User: The target is bacterial ribonuclease H, with this sequence: MASKFYAVKKGKIPGIYNSWDDCKKMVDGFPGAVYKSFKTLEEAETFVGAEDTSRKRSEKAEKPDTGKQEQNPAVYAFVDGSYNIATKVYGYGGFLIHNGEKEVLQGSGNDAEMASMRNVSGEILGAMAAVERAIELKLPEVTIYYDYMGIEMWAEGAWKRNRQGTIAYYDYMQSAKNKIRIKFVKVKGHSGVDGNEEADRLAKEAVGNTI

The starting minibinder is: QEESFDDIVDQFKEALLDLFLQFVSSSPGLAGAFRALRRAFKARLKKLAQKFKKKGVSSNKKGRKKLKQQLRDELSDLVDDFNLRLNRIEERAQ

Co-folded model of the target and the binder:
């Protein structure tokens, strides 16, 4: 009987899974995978969010009270940006997972100053779209998987914002923190992580790079 | 947890790599020029990091926190300049 929260700190799609089969899919074939099971959602969330997890795991897993695998313990999104050099269109692709449902996220823009940041501008828009959708759904939290470090650092105010797009992003994320708990998890871009690969494909589609 | 000066620099070195890969993906024929630029900017990040680490040796915890933020600000400016120069290389090739 699978009454556990399976936390994947490093894997194809980091997050919390309520079955071994789903967890296994995320860690099989991923070099340096870091994962562990826990009895409570809180412990699993702490493990996924812990800064130093490469050598130390949580002590004891506690079983969650679930007889079904219908619920993903975490609300999360993967976002990625893309850019079409011929049209100078930037855009995002990704998806939001909540309560076992997957929603596709896509959009694009053509503002010249945003376009100079290429894929990064798309990823900015994608992160905001994911957070905005989670707020609309009245979710208590959302974890954003991203690949450009600025996505987290600008949102937290740690990196200086020199452009209108990064200023607006920071302002939005500061306001959004009053409505929802936001977590950021960096993934390696183009590393074979399935969620990141799907987000990349959707982002390329959004800007017309479907070849 | 307390982020080191090296941890901060590593974030921005990763940003340089991420930007480099985006431009190579868009314009693979310019990879050599992009790589040379990234190498130069990595050296600039290292030099800046050494400057701030030296200042931090004689600082208390509050002073080091301030120095770390100043370092982030200067590295951010460097990464923005790197991005602009990548765009300029591509514009001139077209």
């Amino acid at each position: 009987m699978a009454s556990k929260f399976y936390a994947v700190k490093k894997g194809k799609i980091p997050g919390i899974y309520n079955s071994w089969d789903d967890c296994k899919k995320m860690v099989d074939g991923f070099p340096g995978a870091v994962y562990k099971s826990f009895k409570t959602l809180e412990e699993a969330e702490t493990f996924v969010g812990a800064e130093d997890t490469s050598r130390k795991r949580s002590e004891k897993a506690e079983k969650p009270d679930t007889g079904k695998q219908e619920q993903n313990p975490a609300v999360y999104a993967f976002v990625d940006g893309s850019y079409n050099i011929a049209t100078k269109v930037y855009g995002y692709g990704g998806f939001l997972i909540h309560n076992g449902e997957k929603e596709v996220l896509q959009g694009s823009g053509n503002d010249a100053e945003m376009a100079s940041m290429r894929n990064v501008s798309g990823e900015i828009l994608g992160a905001m779209a994911a957070v905005e959708r989670a707020i609309e759904l009245k979710l208590p939290e959302v974890t954003i998987y991203y690949d450009y470090m600025g996505i987290e650092m600008w949102a937290e105010g740690a990196w200086k914002r020199n452009r209108q797009g990064t200023i607006a992003y920071y302002d939005y994320m500061q306001s959004a923190k009053n409505k929802i708990r936001i977590k950021f998890v960096k993934v390696k871009g183009h590393s074979g992580v399935d969620g990141n690969e799907e987000a990349d494909r959707l982002a390329k589609e959004a800007v017309g790079n479907t070849i | 947890q307390e982020e080191s000066f090296d941890d901060i620099v590593d974030q921005f070195k990763e940003a340089l790599l991420d930007l480099f890969l985006q431009f190579v993906s868009s314009s693979p024929g310019l990879a050599g020029a992009f790589r040379a630029l990234r190498r130069a900017f990595k050296a600039r990040l290292k030099k800046l990091a050494q400057k701030f680490k030296k200042k931090g040796v004689s600082s208390n915890k509050k002073g080091r926190k301030k120095l770390k933020q100043q370092l982030r600000d200067e590295l951010s400016d460097l990464v923005d300049d790197f991005n602009l120069r990548l765009n300029r290389i591509e514009e001139r090739a077209q």

Reply: Every structure and change in binding discussed here is predicted, not measured.

User: Does Q70E/V79L push affinity up or down? Both sit in the binder's helix 3, where Q70 has no steady target contact and V79 grazes the target's Y148.

Reply: Up, by prediction, so this variant becomes the incumbent. E70 still makes no steady contact, while L79 packs against the target's W159. Leucine's extra reach toward that aromatic ring is a plausible cause, although neither substitution is tested alone.

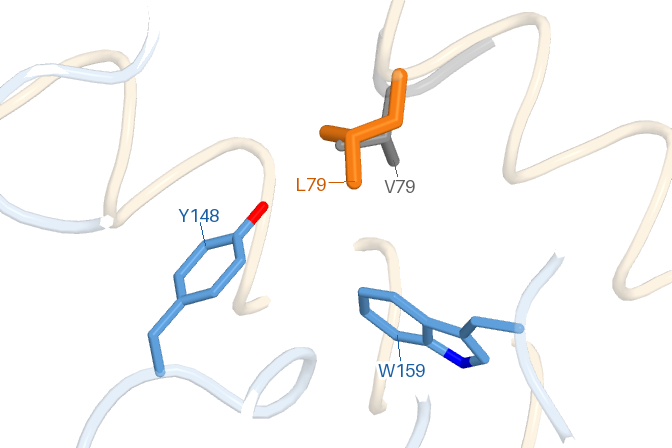
V79L beside the target's Y148 and W159, with the old side chain gray, the new one orange and target residues blue. In every panel, a dashed line is a polar contact in that particular model; the text follows the consensus of the predictions, so the two can differ.

User: Is E14Y/S27Y better, worse or the same as the incumbent? The binder's E14, in helix 1, forms a salt bridge with the target's K186, and S27, in a loop, brushes the target's I85.

Reply: Far worse in the model, so the incumbent stays. Y27 packs on I85, but Y14 finds no steady partner. Losing the charge pair probably hurts, though a bulky tyrosine in the loop may contribute.

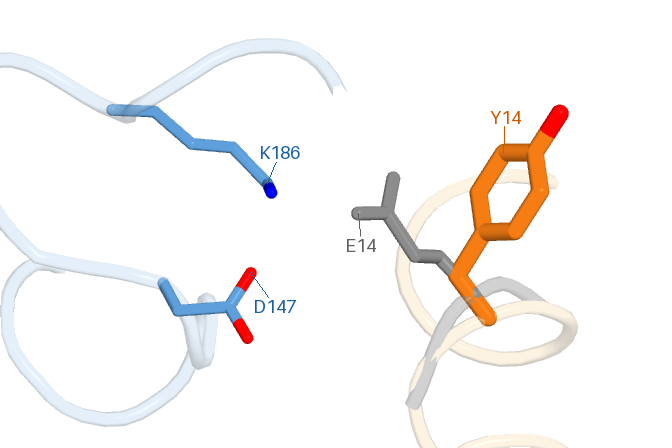
E14Y with the target's D147 and K186.

User: Consider S26T/N83H. In helix 1, S26 lightly touches the target's I85 and R118; in helix 3, N83 hydrogen-bonds to the target's S116 backbone and R163. Is binding raised, lowered or preserved?

Reply: Preserved, the prediction says, and the incumbent stands. T26 rests on I85 and H83 on the target's M117. Position 83 loses its hydrogen bonds, as does the binder's Q22 with the target's N119 backbone. New packing may offset the lost polar contacts.

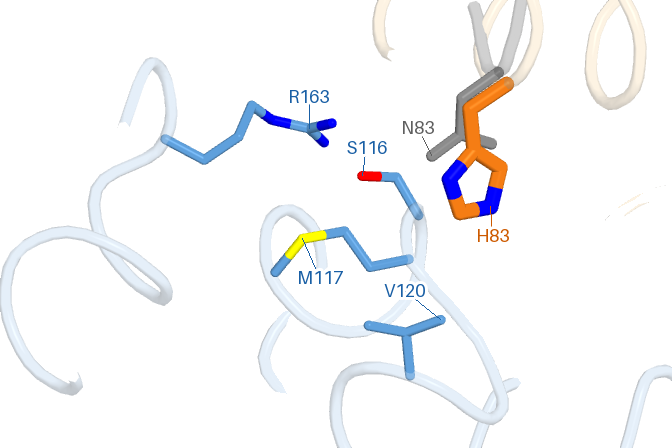
N83H among the target's S116, M117, V120 and R163.

User: What would you expect N83Y/N87I to do to binding? Both helix 3 asparagines hydrogen-bond to the target's S116 backbone, and N83 also to R163.

Reply: Probably weaken it, so it is set aside. The pose shifts, with Y83 packing on the target's M117 and V120 and hydrogen-bonding to the M117 backbone, while I87 only skims S116 and R118. Isoleucine's side chain cannot hydrogen-bond, and leaving S116 without its asparagine partners may cost more than the tyrosine recovers.

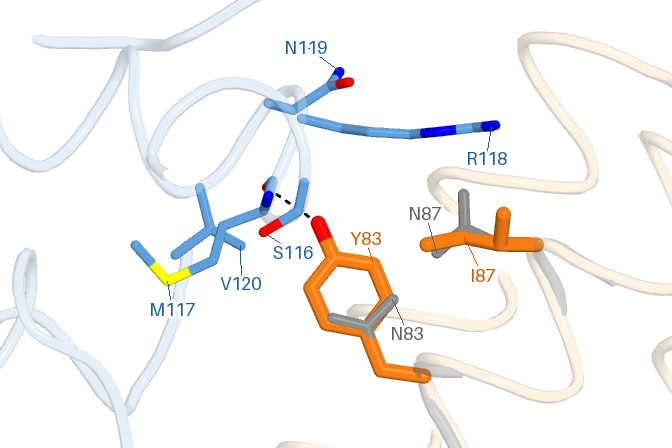
N83Y/N87I near the target's S116, M117, R118 and V120, with the old binder overlaid on the new pose.

User: Evaluate D18H/L84D. D18, in helix 1, packs on the target's Y148 close to the like-charged D147. L84, in helix 3, has no steady target contact.

Reply: Predicted affinity increases, and this variant, which retains Q70E/V79L, is the new incumbent. H18 keeps the Y148 packing without the negative charge. D84 forms a salt bridge with the target's R163, which also gains a backbone hydrogen bond with the binder's D80. Less repulsion and an added charge pair could both help, but their shares are unknown.

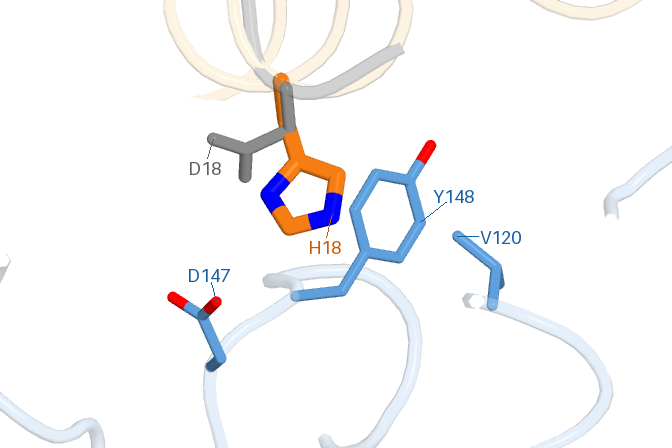
D18H beside the target's V120, D147 and Y148.

User: Does F12Q/Q22L make the binder less sticky? In helix 1, F12 packs on the target's W159, and Q22 packs on the target's N119 and hydrogen-bonds to its backbone.

Reply: Yes, it is predicted to be less sticky, and is dropped. Q12 and L22 touch the same partners, but the hydrogen bond is gone. Polar glutamine is likely a poorer match for tryptophan than phenylalanine is, though either substitution could be responsible.

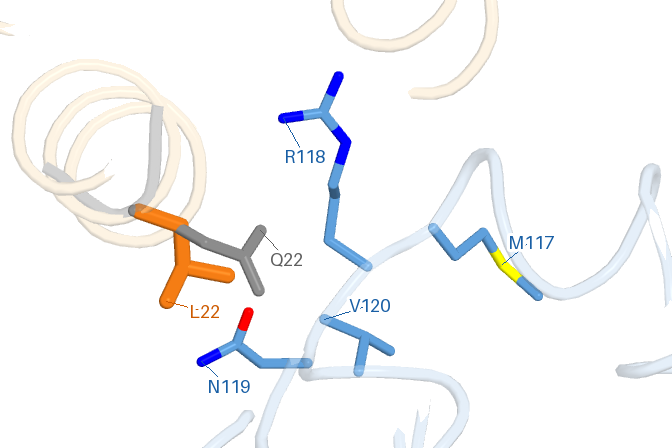
Q22L with the target's M117, R118, N119 and V120.

User: Which way does Q22Y/R72E move affinity? Q22 bonds to the target's N119 backbone, and R72, in helix 3, lies against the target's A158.

Reply: Sharply down in the prediction, leaving the incumbent in place. The binder adopts a different pose, where Y22 hydrogen-bonds to the target's E123 and packs on Y148, and E72 touches A158 and W159. The charge reversal or the larger ring may unsettle the original fit; the contacts do not say which.

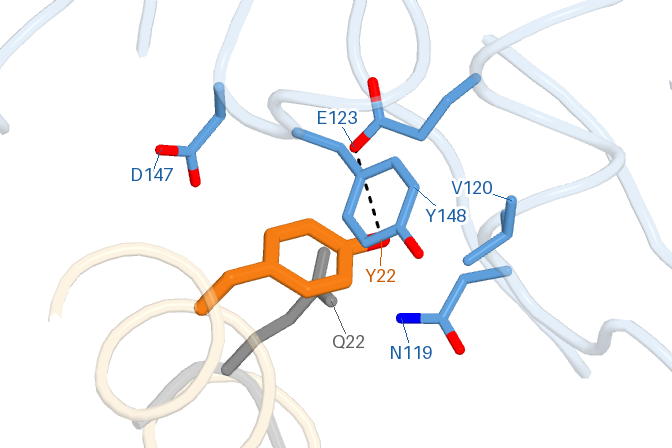
Q22Y near the target's N119, E123 and Y148, with the old binder overlaid on the new pose.

User: How does F12L/N87L compare with the incumbent? F12 sits against the target's W159, and N87 hydrogen-bonds to the target's S116 backbone.

Reply: It is modelled as worse and is not kept. In a shifted pose, L12 still meets W159, and L87 packs on S116 without a hydrogen bond. Each position has now been changed in two weaker variants, suggesting that the aromatic ring and the amide are useful, though neither is isolated.

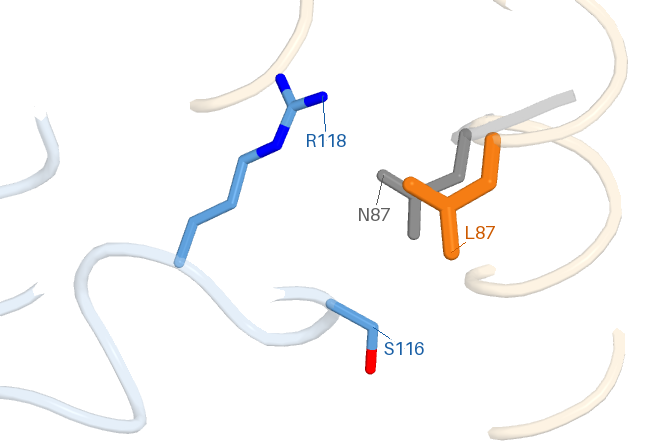
N87L beside the target's S116 and R118.

User: Take S26Q/R38Y. S26 grazes the target's I85 and R118, while R38, in helix 2, has no steady target contact. Does binding rise, fall or hold?

Reply: Predicted binding holds, and so does the incumbent. The pose shifts as Q26 packs on the target's Y83 and hydrogen-bonds to R118 and N119; Y38 finds no partner. Those bonds bring no evident gain, perhaps because they merely replace bonds to water.

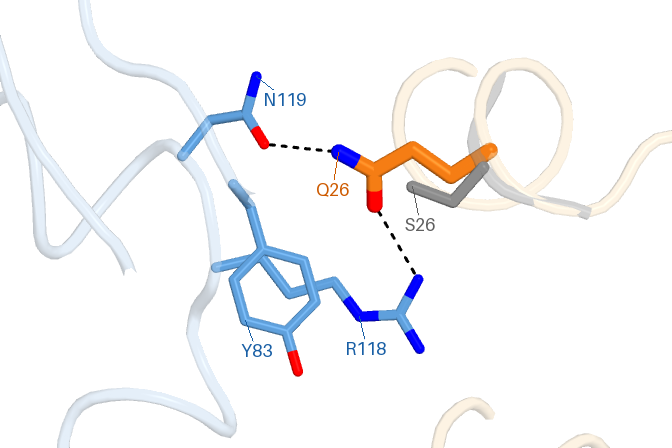
S26Q with the target's Y83, R118 and N119, the old binder overlaid on the new pose.

User: What should L19Q/Q22F do to binding strength, if anything? L19, in helix 1, packs on the target's Y148, and Q22 bonds to the target's N119 backbone.

Reply: Probably nothing, so the incumbent remains. Q19 keeps Y148 and hydrogen-bonds to N119, while F22 packs on the target's S82 and N119. With the pose shifted, the binder's D80 loses its links to the target's R163, and N83 its bond to S116. Gains along helix 1 may balance these helix 3 losses.

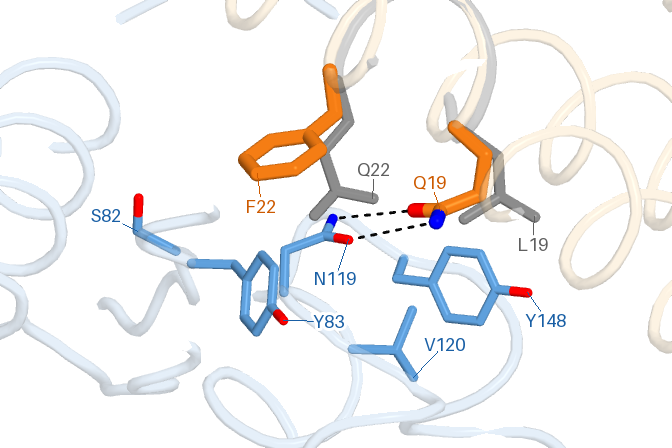
L19Q/Q22F near the target's S82, N119 and Y148, with the old binder overlaid on the new pose.

User: Assess Q22F/L45M. Here the loss of Q22's bond to the target's N119 is paired with a change at helix 2's L45, which has no steady target contact.

Reply: There is no discernible effect on computed affinity, and the incumbent stays. F22 packs on the target's N119 and V120 in a shifted pose, and M45 makes no steady contact. Packing can apparently stand in for glutamine's hydrogen bond.

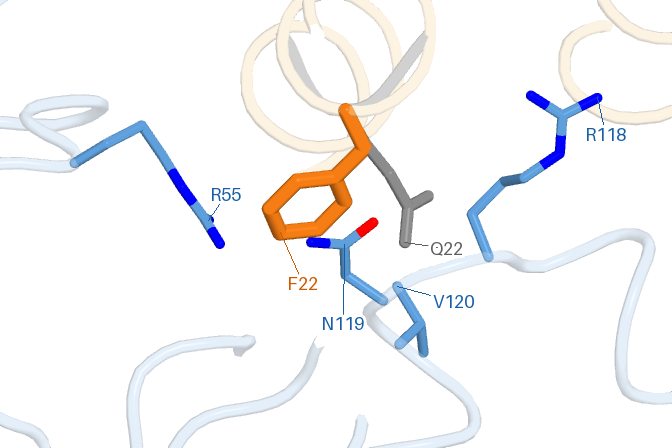
Q22F by the target's R118, N119 and V120, with the old binder overlaid on the new pose.

User: Is the binder less sticky with Q22W/D84S? Q22 bonds to the target's N119, and D84 forms the salt bridge with the target's R163.

Reply: No, about equally sticky in the model, so nothing is carried forward. W22 spreads across the target's N119, V120 and Y148. S84 hydrogen-bonds to R163, while the binder's D80 loses hydrogen bonds to the target's N162 and R163. Either the broad ring compensates, or the salt bridge matters less than it appears to.

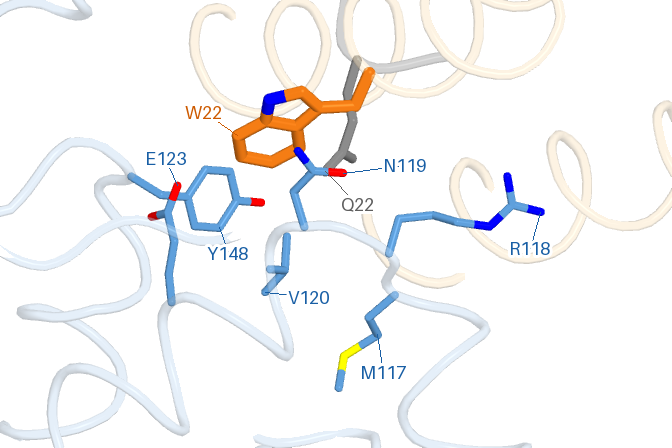
Q22W among the target's N119, V120, E123 and Y148.

User: Does Q22E/D84Q send affinity up or down? Again, the old residues engage the target's N119 and R163, respectively.

Reply: Neither direction, the prediction suggests, and the incumbent is unchanged. The pose shifts; E22 hydrogen-bonds to N119 and packs on it and the target's R118, while Q84 hardly reaches R163. A second variant now does without that salt bridge, so it seems dispensable, at least when position 22 also changes.

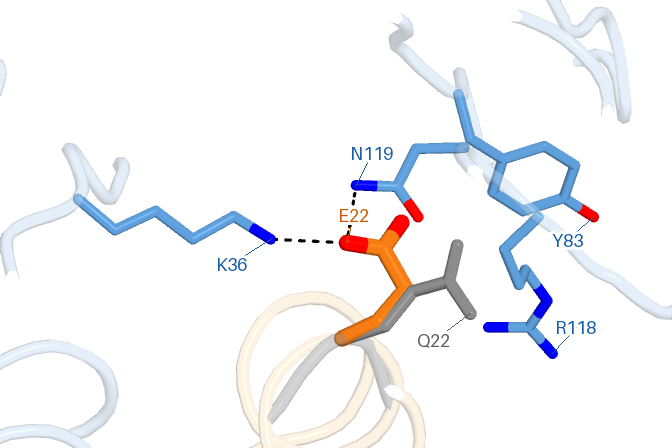
Q22E with the target's Y83, R118 and N119, the old binder overlaid on the new pose.

User: Is Q22H/R72H better, worse or level with the incumbent? Q22 bonds to the target's N119, and R72 packs on the target's A158.

Reply: Worse by prediction, so it is passed over. H22 packs on the target's R118 and N119. H72 hydrogen-bonds to the A158 backbone, while the binder's Q69 loses its own bond there. Since position 22 accepts varied side chains and both variants replacing R72 do worse, the arginine's loss is the likelier cause.

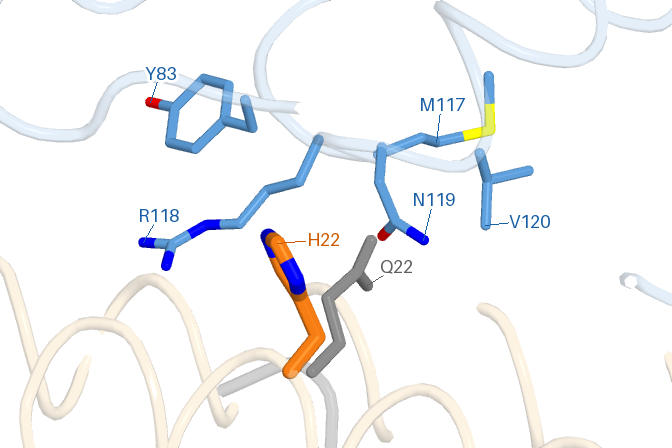
Q22H beside the target's R118, N119 and V120.

User: Consider H18D/Q22N, which restores aspartate where H18 packs on the target's Y148 and shortens the amide bonded to the target's N119. Does it raise, lower or preserve binding?

Reply: It preserves modelled binding, and the incumbent continues. The pose shifts, N22 touches N119 without the hydrogen bond, and D18 packs on Y148, once more near the target's negative D147. This weakens the idea that relieving repulsion alone explains the D18H/L84D gain.

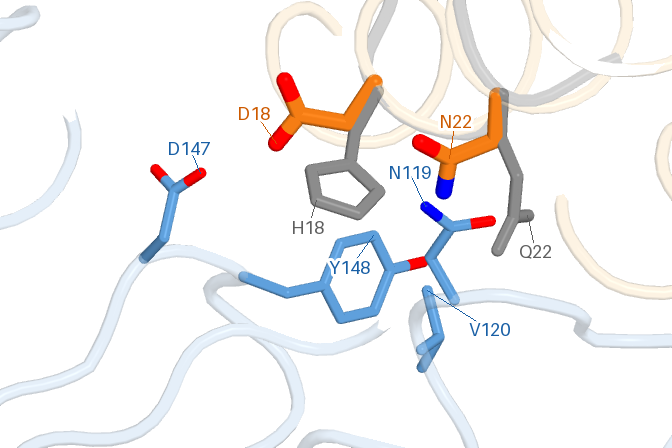
H18D/Q22N near the target's N119, D147 and Y148, with the old binder overlaid on the new pose.

User: What do you expect from H18F/Q22F, at those same contacts with the target's Y148 and N119?

Reply: Probably no change in binding, so the incumbent is retained. In a shifted pose, F18 packs on the target's D147 and Y148, and F22 on N119 and V120. The binder's E14 ends up near the like-charged D147, which might cancel some benefit, or both positions may simply be permissive.

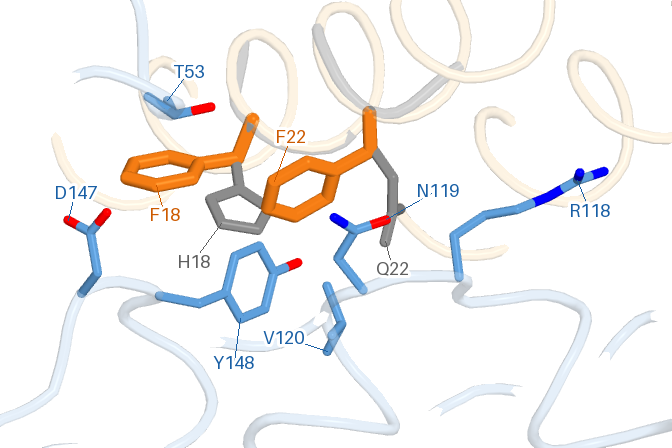
H18F/Q22F with the target's N119, V120, D147 and Y148, the old binder overlaid on the new pose.

User: Evaluate E14D/N83D. E14 pairs with the target's K186, and N83 hydrogen-bonds to the target's S116 backbone.

Reply: Predicted affinity decreases, and the incumbent stays. D14 keeps the K186 salt bridge, while D83 trades S116 for a salt bridge with the target's R163. The contacts do not clearly explain the drop. Shorter reach at 14 may matter, as may crowding another negative charge beside the binder's D80 and D84.

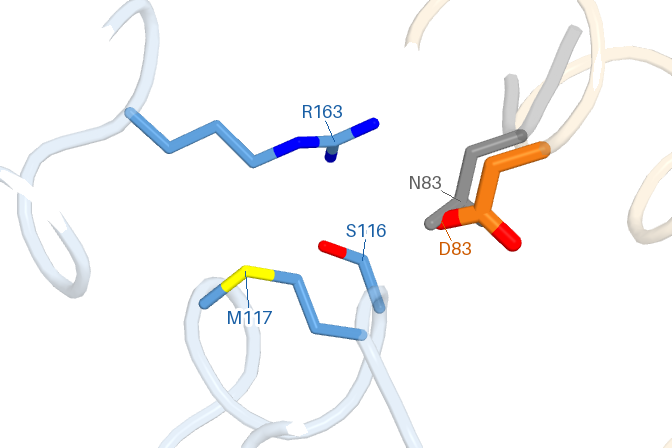
N83D beside the target's S116, M117 and R163.

User: Which design is best overall, and what does this target want from a binder?

Reply: The best carries D18H/Q70E/V79L/L84D. It is predicted to bind far better than the start, with a confidently modelled interface: QEESFDDIVDQFKEALLHLFLQFVSSSPGLAGAFRALRRAFKARLKKLAQKFKKKGVSSNKKGRKKLKQELRDELSDLLDDFNDRLNRIEERAQ

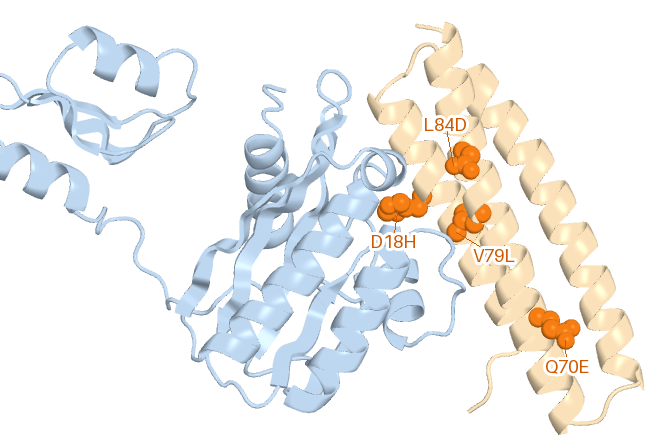
The whole final complex, with the target pale blue, the binder pale orange and side chains that differ from the start as orange spheres.

The predictions favor an interface built from helices 1 and 3, with hydrophobic packing on the target's aromatic residues: F12 and L79 against W159, and A15 and L19, along with H18, against Y148. Around this, they favor acidic binder residues facing the target's basic ones: E14 with K186, D77 with K160, D80 and D84 with R163, and E90 with R118. The binder's N83 and N87 supply amides to the target's S116 backbone, and R72 rests on the target's A158.

Binder positions 18, 22 and 26 accept varied side chains without predicted gain, and 84 tolerates neutral polar ones. The models argue against replacing F12, E14, R72 or N87, and against tyrosine or aspartate at 83, though all this evidence comes from paired substitutions. Avoid adding bulk merely to make more contacts, which often shifts the pose without improving predicted binding.